Target, a Rieske (2Fe-2S) protein from Variovorax: MTLQLITACEKVTQDAPYAYEGQGKKIAIYRVDDEFFATDNVCPHAYALMSDGFVEGETIECPLHGAVFNIRTGKCMGPPAESDLETYPVTVVDNKIFLNL

Starting binder, a nanobody: QVQLVETGGGLVQAGGSLRLSCATSGFDFEEYALGWYRQAPGKERELVASISINYRTKYADSVKGRFTISRDNAKNTISLEMNSLKPDDTAVYYCNILGFIGFDLDNWGQGTQVTVSS

The predicted pose of the binder on its target:
Amino acid sequence: MTLQLITACEKVTQDAPYAYEGQGKKIAIYRVDDEFFATDNVCPHAYALMSDGFVEGETIECPLHGAVFNIRTGKCMGPPAESDLETYPVTVVDNKIFLNL
Amino acid sequence: QVQLVETGGGLVQAGGSLRLSCATSGFDFEEYALGWYRQAPGKERELVASISINYRTKYADSVKGRFTISRDNAKNTISLEMNSLKPDDTAVYYCNILGFIGFDLDNWGQGTQVTVSS
């Protein structure tokens, strides 16, 4: 497992999660108050991308069926979601975002 | 049959305001996130505002702070309040559901023309 450069920090905004695809994975990167988080980008309930979803505070809503997840933990926050999003530890070095994929 | 009817466009001076409305029918309105798109001559159609099933909103950077999207599930309508209009906002405005993986949008209405003079 090696650190993979994802993007520069300024490319990830509070309202617009960043979509990354690589190493056989689709991952969404989020910014909350200058902290960065990462989850699977495919909604577990529907074939929709979480990066296209709606951010409010520390939560992200799936654009298709309205399932809501906690950005920090990936935990689903009730129906229609029945399972959590997998999360990925984020490393920030020199204003660049890395994941261990 | 899905129908989307946009109204409220017109000619307005820079700095002015308009309110667009979109009447929808033929689908279960409450089950979809919806948005306003615009297309200027020679440009691709772009999403400028969207609203989720849970009333969360998203805006393009170019309109943020100036435009407000809303939805009325009782009337099956969405609206776009446009303030501080600029010549760059000149376009035909369309409403539609939001696209997703494997779903192409092909139910466009006629749109409504917004022209902002300097």

The target site centers on strand residues F54, E56 and E61, flanked by D52 and loops carrying Y47 to L49 and P63 to H65. Binder A33, S50, S52, R56, K58 and L98 surround target F54, while CDR3 reaches the loops. Numbering is sequential along each chain, without an antibody scheme.

Every structure and binding verdict here comes from computation, not experiment. Each mutant is compared with the parent, the best design so far.

## Mutant 1

S52->R + I53->E + N54->S + L98->E is predicted to bind far less favorably than the parent. No reliable pose emerges. The mutations put charges where neutral side chains met target F54, E61 and H65, a plausible but unconfirmed cause.

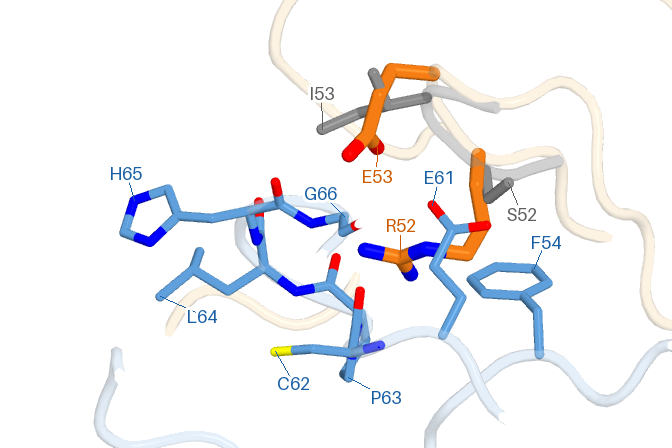
S52->R + I53->E overlaid on the parent's pose near target F54, E61 and H65, with old side chains gray, new ones orange and target residues blue. Throughout, dashed lines are the polar contacts of just the one model drawn; a bond that most other predictions lack is treated as absent in the text.

## Mutant 2

The complex bearing I53->P + N54->S + I101->L is likely looser than the parent's. Binder S54 still hydrogen-bonds to target E61 but loses the bond to G66, and P53 rests on target G66 instead of H65. Binder L101 only grazes target Y47, giving up A48 and L49. New CDR1 contacts apparently cannot compensate.

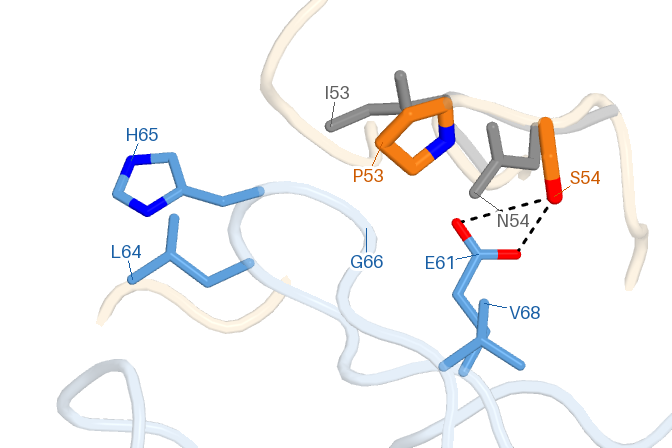
I53->P + N54->S near target E61, H65 and G66.

## Mutant 3

S52->T + I53->V + N54->D + L98->F is predicted to perform far worse than the parent. Its placement is uncertain, so contacts offer no explanation, though an aspartate at binder 54 could repel target E61.

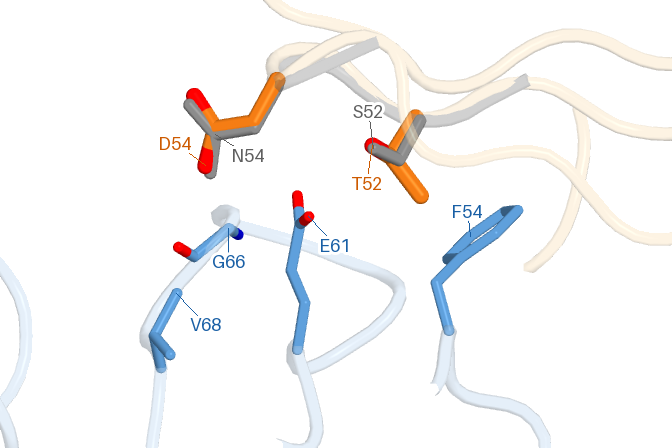
S52->T + N54->D overlaid on the parent's pose near target F54 and E61.

## Mutant 4

N54->S + I101->L is expected to bind less favorably than the parent. Binder L101 keeps the packing on target Y47, A48 and L49, adding V42 and a backbone bond to Y47. Binder S54 loses the asparagine's packing on target E61 and its bond to G66, which may outweigh those gains.

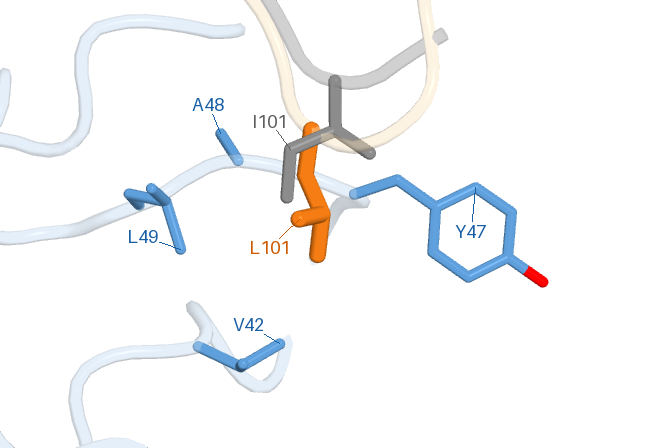
I101->L near target V42, Y47, A48 and L49.

## Mutant 5

With I53->V + R56->Q + K58->I + I101->Y, the complex is likely looser. Neutral binder Q56 cannot keep the arginine's salt bridges to target E56 and E61, and I58 cannot reproduce the lysine's hydrogen bonds to the target backbone at D52 and G53. Binder V53 makes only glancing contact, while Y101 trades target Y47 and A48 for K26.

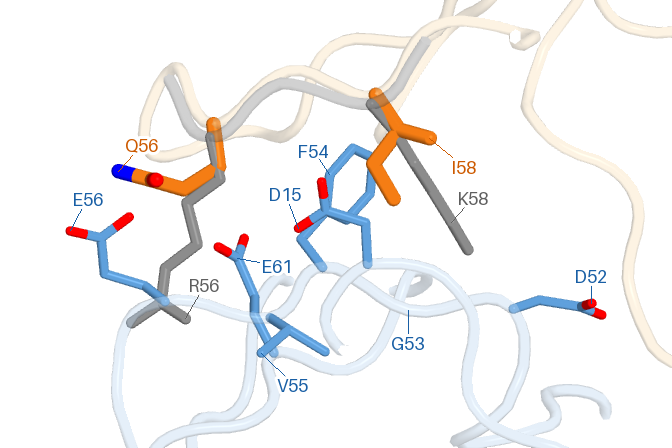
R56->Q + K58->I near target D52, G53, E56 and E61.

## Mutant 6

A33->S + S52->G + R56->S + T57->V performs far worse than the parent in the calculations. It finds no dependable pose. All the replaced residues bordered target F54, and removing the binder's S52 hydroxyl and R56 charge probably deprives target E61 of partners.

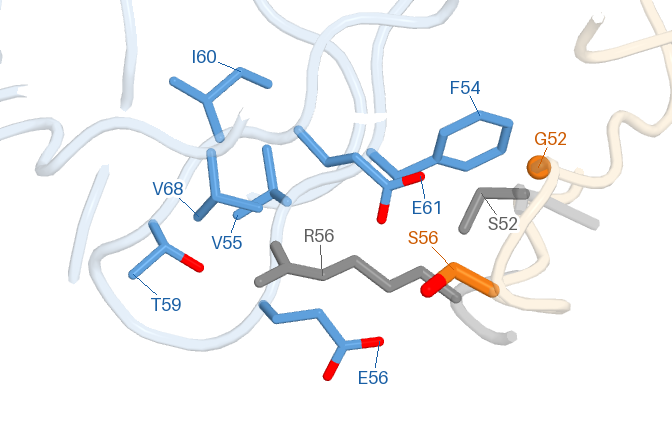
R56->S + S52->G near target F54, E56 and E61.

## Mutant 7

S50->V + I51->L + R56->M + L98->G is computed to bind far less favorably. The binding geometry is unresolved. Methionine cannot form salt bridges and glycine has no side chain to lay on target F54, but the blame cannot be divided.

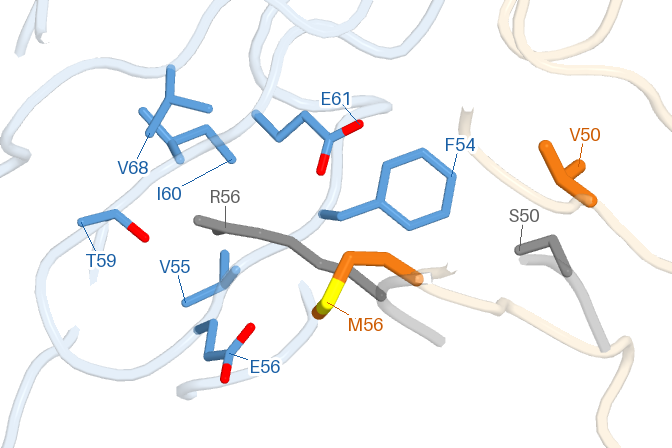
R56->M + S50->V near target F54, E56 and E61.

## Mutant 8

The N54->S + G102->L complex is likely looser than the parent's. Binder S54 again loses the bond to target G66. Binder L102, like the glycine, makes no lasting contact, and nearby F100 leaves target L64, so the added bulk seems to buy nothing here.

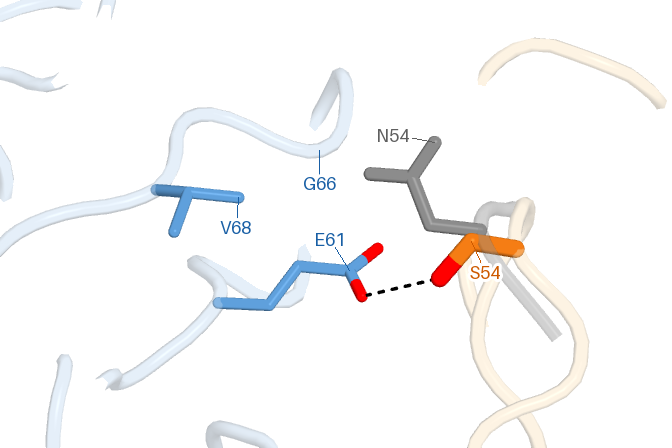
N54->S near target E61, G66 and V68.

## Mutant 9

I51->L + I53->V + N54->Y is predicted to fare far worse than the parent. No trustworthy pose is available to explain why. A tyrosine may be too large for the space where binder N54 bridged target E61 and G66.

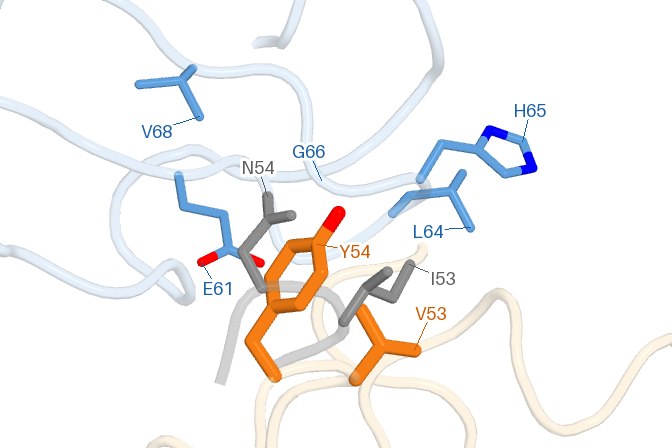
N54->Y + I53->V near target E61, H65 and G66.

## Mutant 10

S50->A + N54->V + L98->T is expected to bind less favorably. The pose is again uncertain. Valine offers target E61 no side-chain hydrogen bond, and smaller residues at binder 50 and 98 may cover target F54 less well.

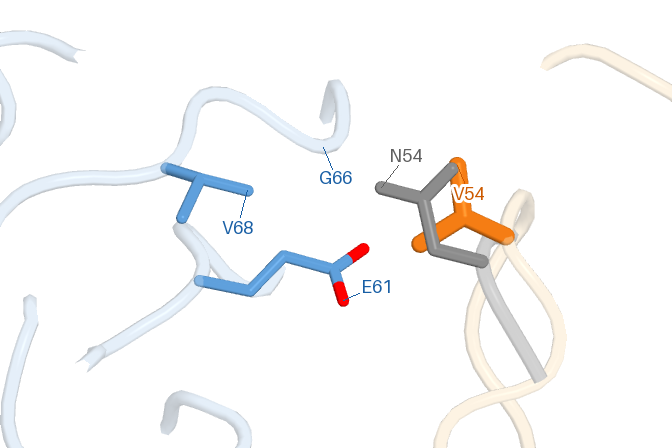
N54->V near target E61, G66 and V68.

## Mutant 11

The complex bearing N54->S + L98->Y is likely tighter than the parent's. Binder Y98 keeps the packing on target F54 and extends to D52, hydrogen-bonding to its backbone. Binder S54 now holds target E61 through both backbone and side chain.

Binder E31 and Y32 also engage target H65 and L64, but they did so in less favorable mutants too. Since N54->S lost with other partners, the tyrosine is the likelier source of the gain, although it is never tested alone. This mutant becomes the parent.

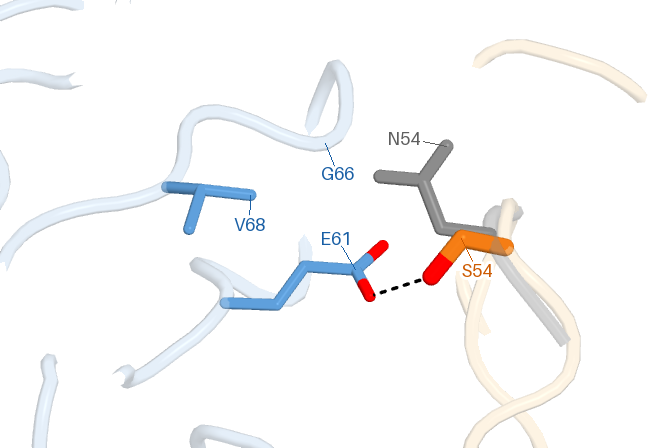
N54->S near target E61, G66 and V68.

## Mutant 12

E30->S + E31->D + I53->P + I101->L is predicted to outperform the new parent. Binder P53 moves from target H65 to P63 and G66. Binder D31 and L101 preserve their predecessors' contacts, and position 30 has no steady partner before or after.

The proline may fit this loop more snugly, or removing E30 may ease repulsion from an acidic site. Neither is established, and I53->P + I101->L also appeared in mutant 2, so context seems to matter. All four mutations carry forward.

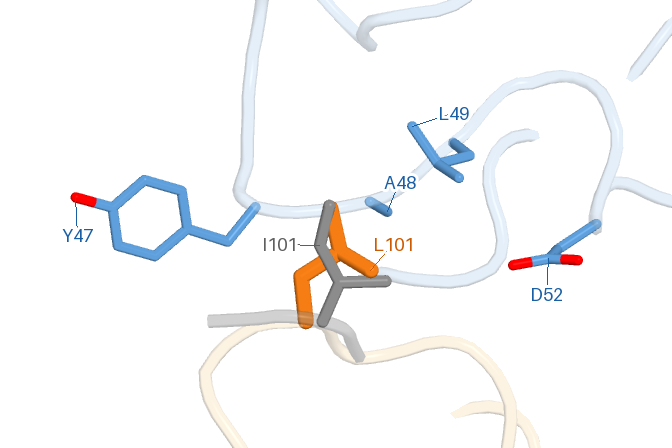
I101->L near target Y47, A48 and L49.

## Mutant 13

Y55->G + G102->L + L105->G is predicted to bind more favorably than the parent. Where glycine only brushed target Y47, binder L102 now lies against A48, P63 and L64, a nonpolar patch suited to leucine. Binder F100 shifts from target Y47 and L64 to L49 and gains a backbone hydrogen bond with D52, while L101 loses its backbone bond to Y47.

Binder positions 55 and 105 make no steady contact. The new glycines, or mutations inherited since mutant 8, may help the leucine reach the target this time. This mutant is the new parent.

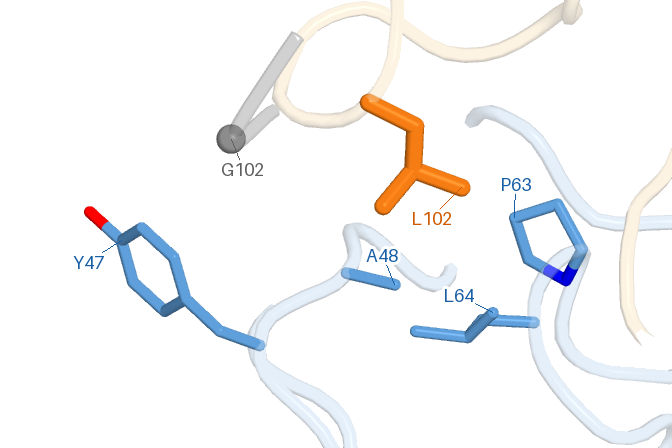
G102->L near target A48, P63 and L64, with the old binder overlaid on the new pose.

## Mutant 14

With R56->K + Y98->R, the complex is likely far looser. Binder K56 retains salt bridges to target E56 and E61 but loses the arginine's hydrogen bonds to F54 and T59. Binder R98 gains a salt bridge to target D52 but abandons F54, and K58 loses its bond to D52. Charge pairing alone appears insufficient here.

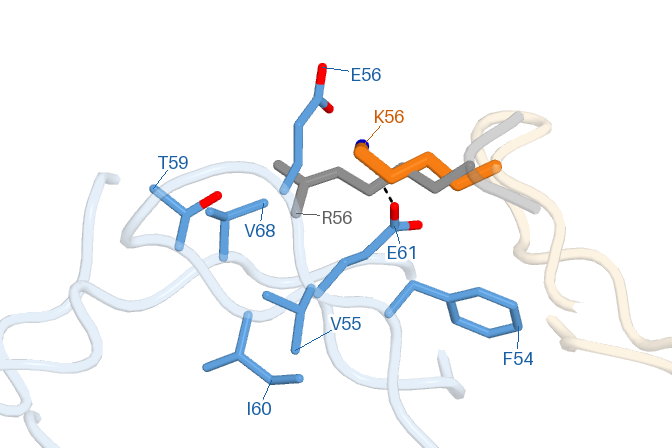
R56->K near target F54, E56, T59 and E61.

## Mutant 15

P53->D + L101->I is predicted to perform far worse than the parent. Binder D53 hydrogen-bonds to the target backbone at H65 and G66, but gives up P63 and brings a negative charge close to E61. Binder I101 keeps the leucine's packing, so repulsion is the likelier cause.

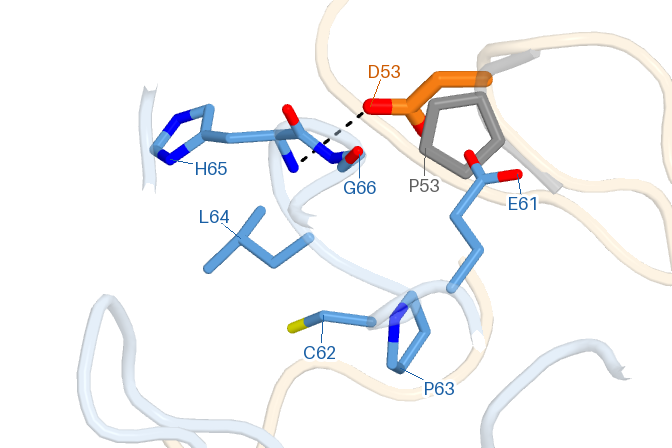
P53->D near target E61, P63, H65 and G66.

## Mutant 16

R56->L + Y98->T + L101->T is computed to bind less favorably. Binder L56 still touches target F54 and E56 but forms none of the arginine's polar bonds. Neither threonine holds contact, probably because both are too short to replace the packing on target D52, F54 and Y47 to L49.

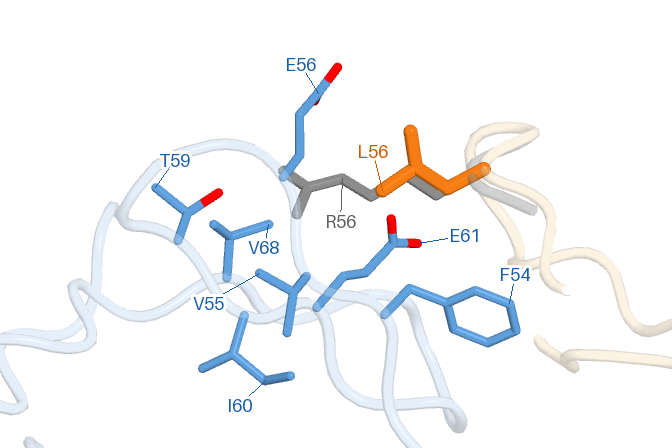
R56->L near target F54, E56 and E61.

## Mutant 17

The S52->T + L101->Y complex is likely far looser than the parent's. No well-defined pose results. Threonine may crowd the spot between target F54 and E61, or tyrosine may fit poorly against Y47 to L49.

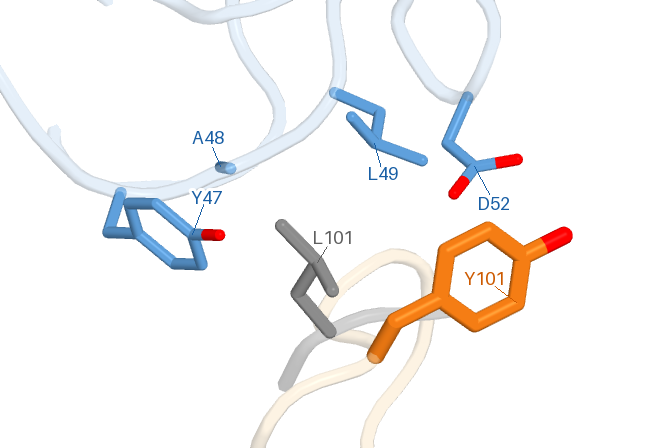
L101->Y near target Y47, A48 and L49.

## What the predictions favor

The best design is mutant 13, which builds on mutants 11 and 12: QVQLVETGGGLVQAGGSLRLSCATSGFDFSDYALGWYRQAPGKERELVASISPSGRTKYADSVKGRFTISRDNAKNTISLEMNSLKPDDTAVYYCNIYGFLLFDGDNWGQGTQVTVSS

It is predicted to bind far better than the starting nanobody, with a confidently modeled interface.

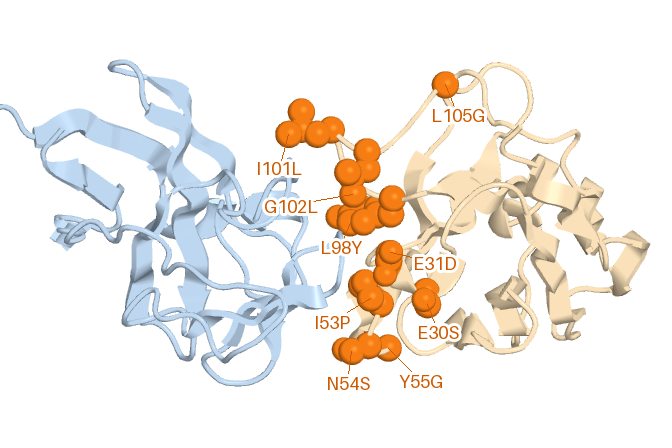
The final complex, with the target pale blue, the binder pale orange and side chains that differ from the start as orange spheres.

The predictions favor enclosing target F54 with small residues at binder 33, 50 and 52 and a tyrosine at 98. The target's acidic strand suits an arginine at 56, pairing with E56 and E61, and serines at 52 and 54, hydrogen-bonding to E61. Binder K58 bonds to the target backbone at D52 and G53, and K64 pairs with target D15.

Around this core, the target loops favor mostly nonpolar packing from binder Y32, P53, F100, L101 and L102, with backbone pairing from D31 and A33.

The predictions disfavor replacing binder R56, even with lysine, changing S52, placing acids at 53 or 54, and putting short or charged residues at 98. Every mutant combines mutations, so these preferences remain inferences, and a mutation that loses in one background can belong to a winner in another.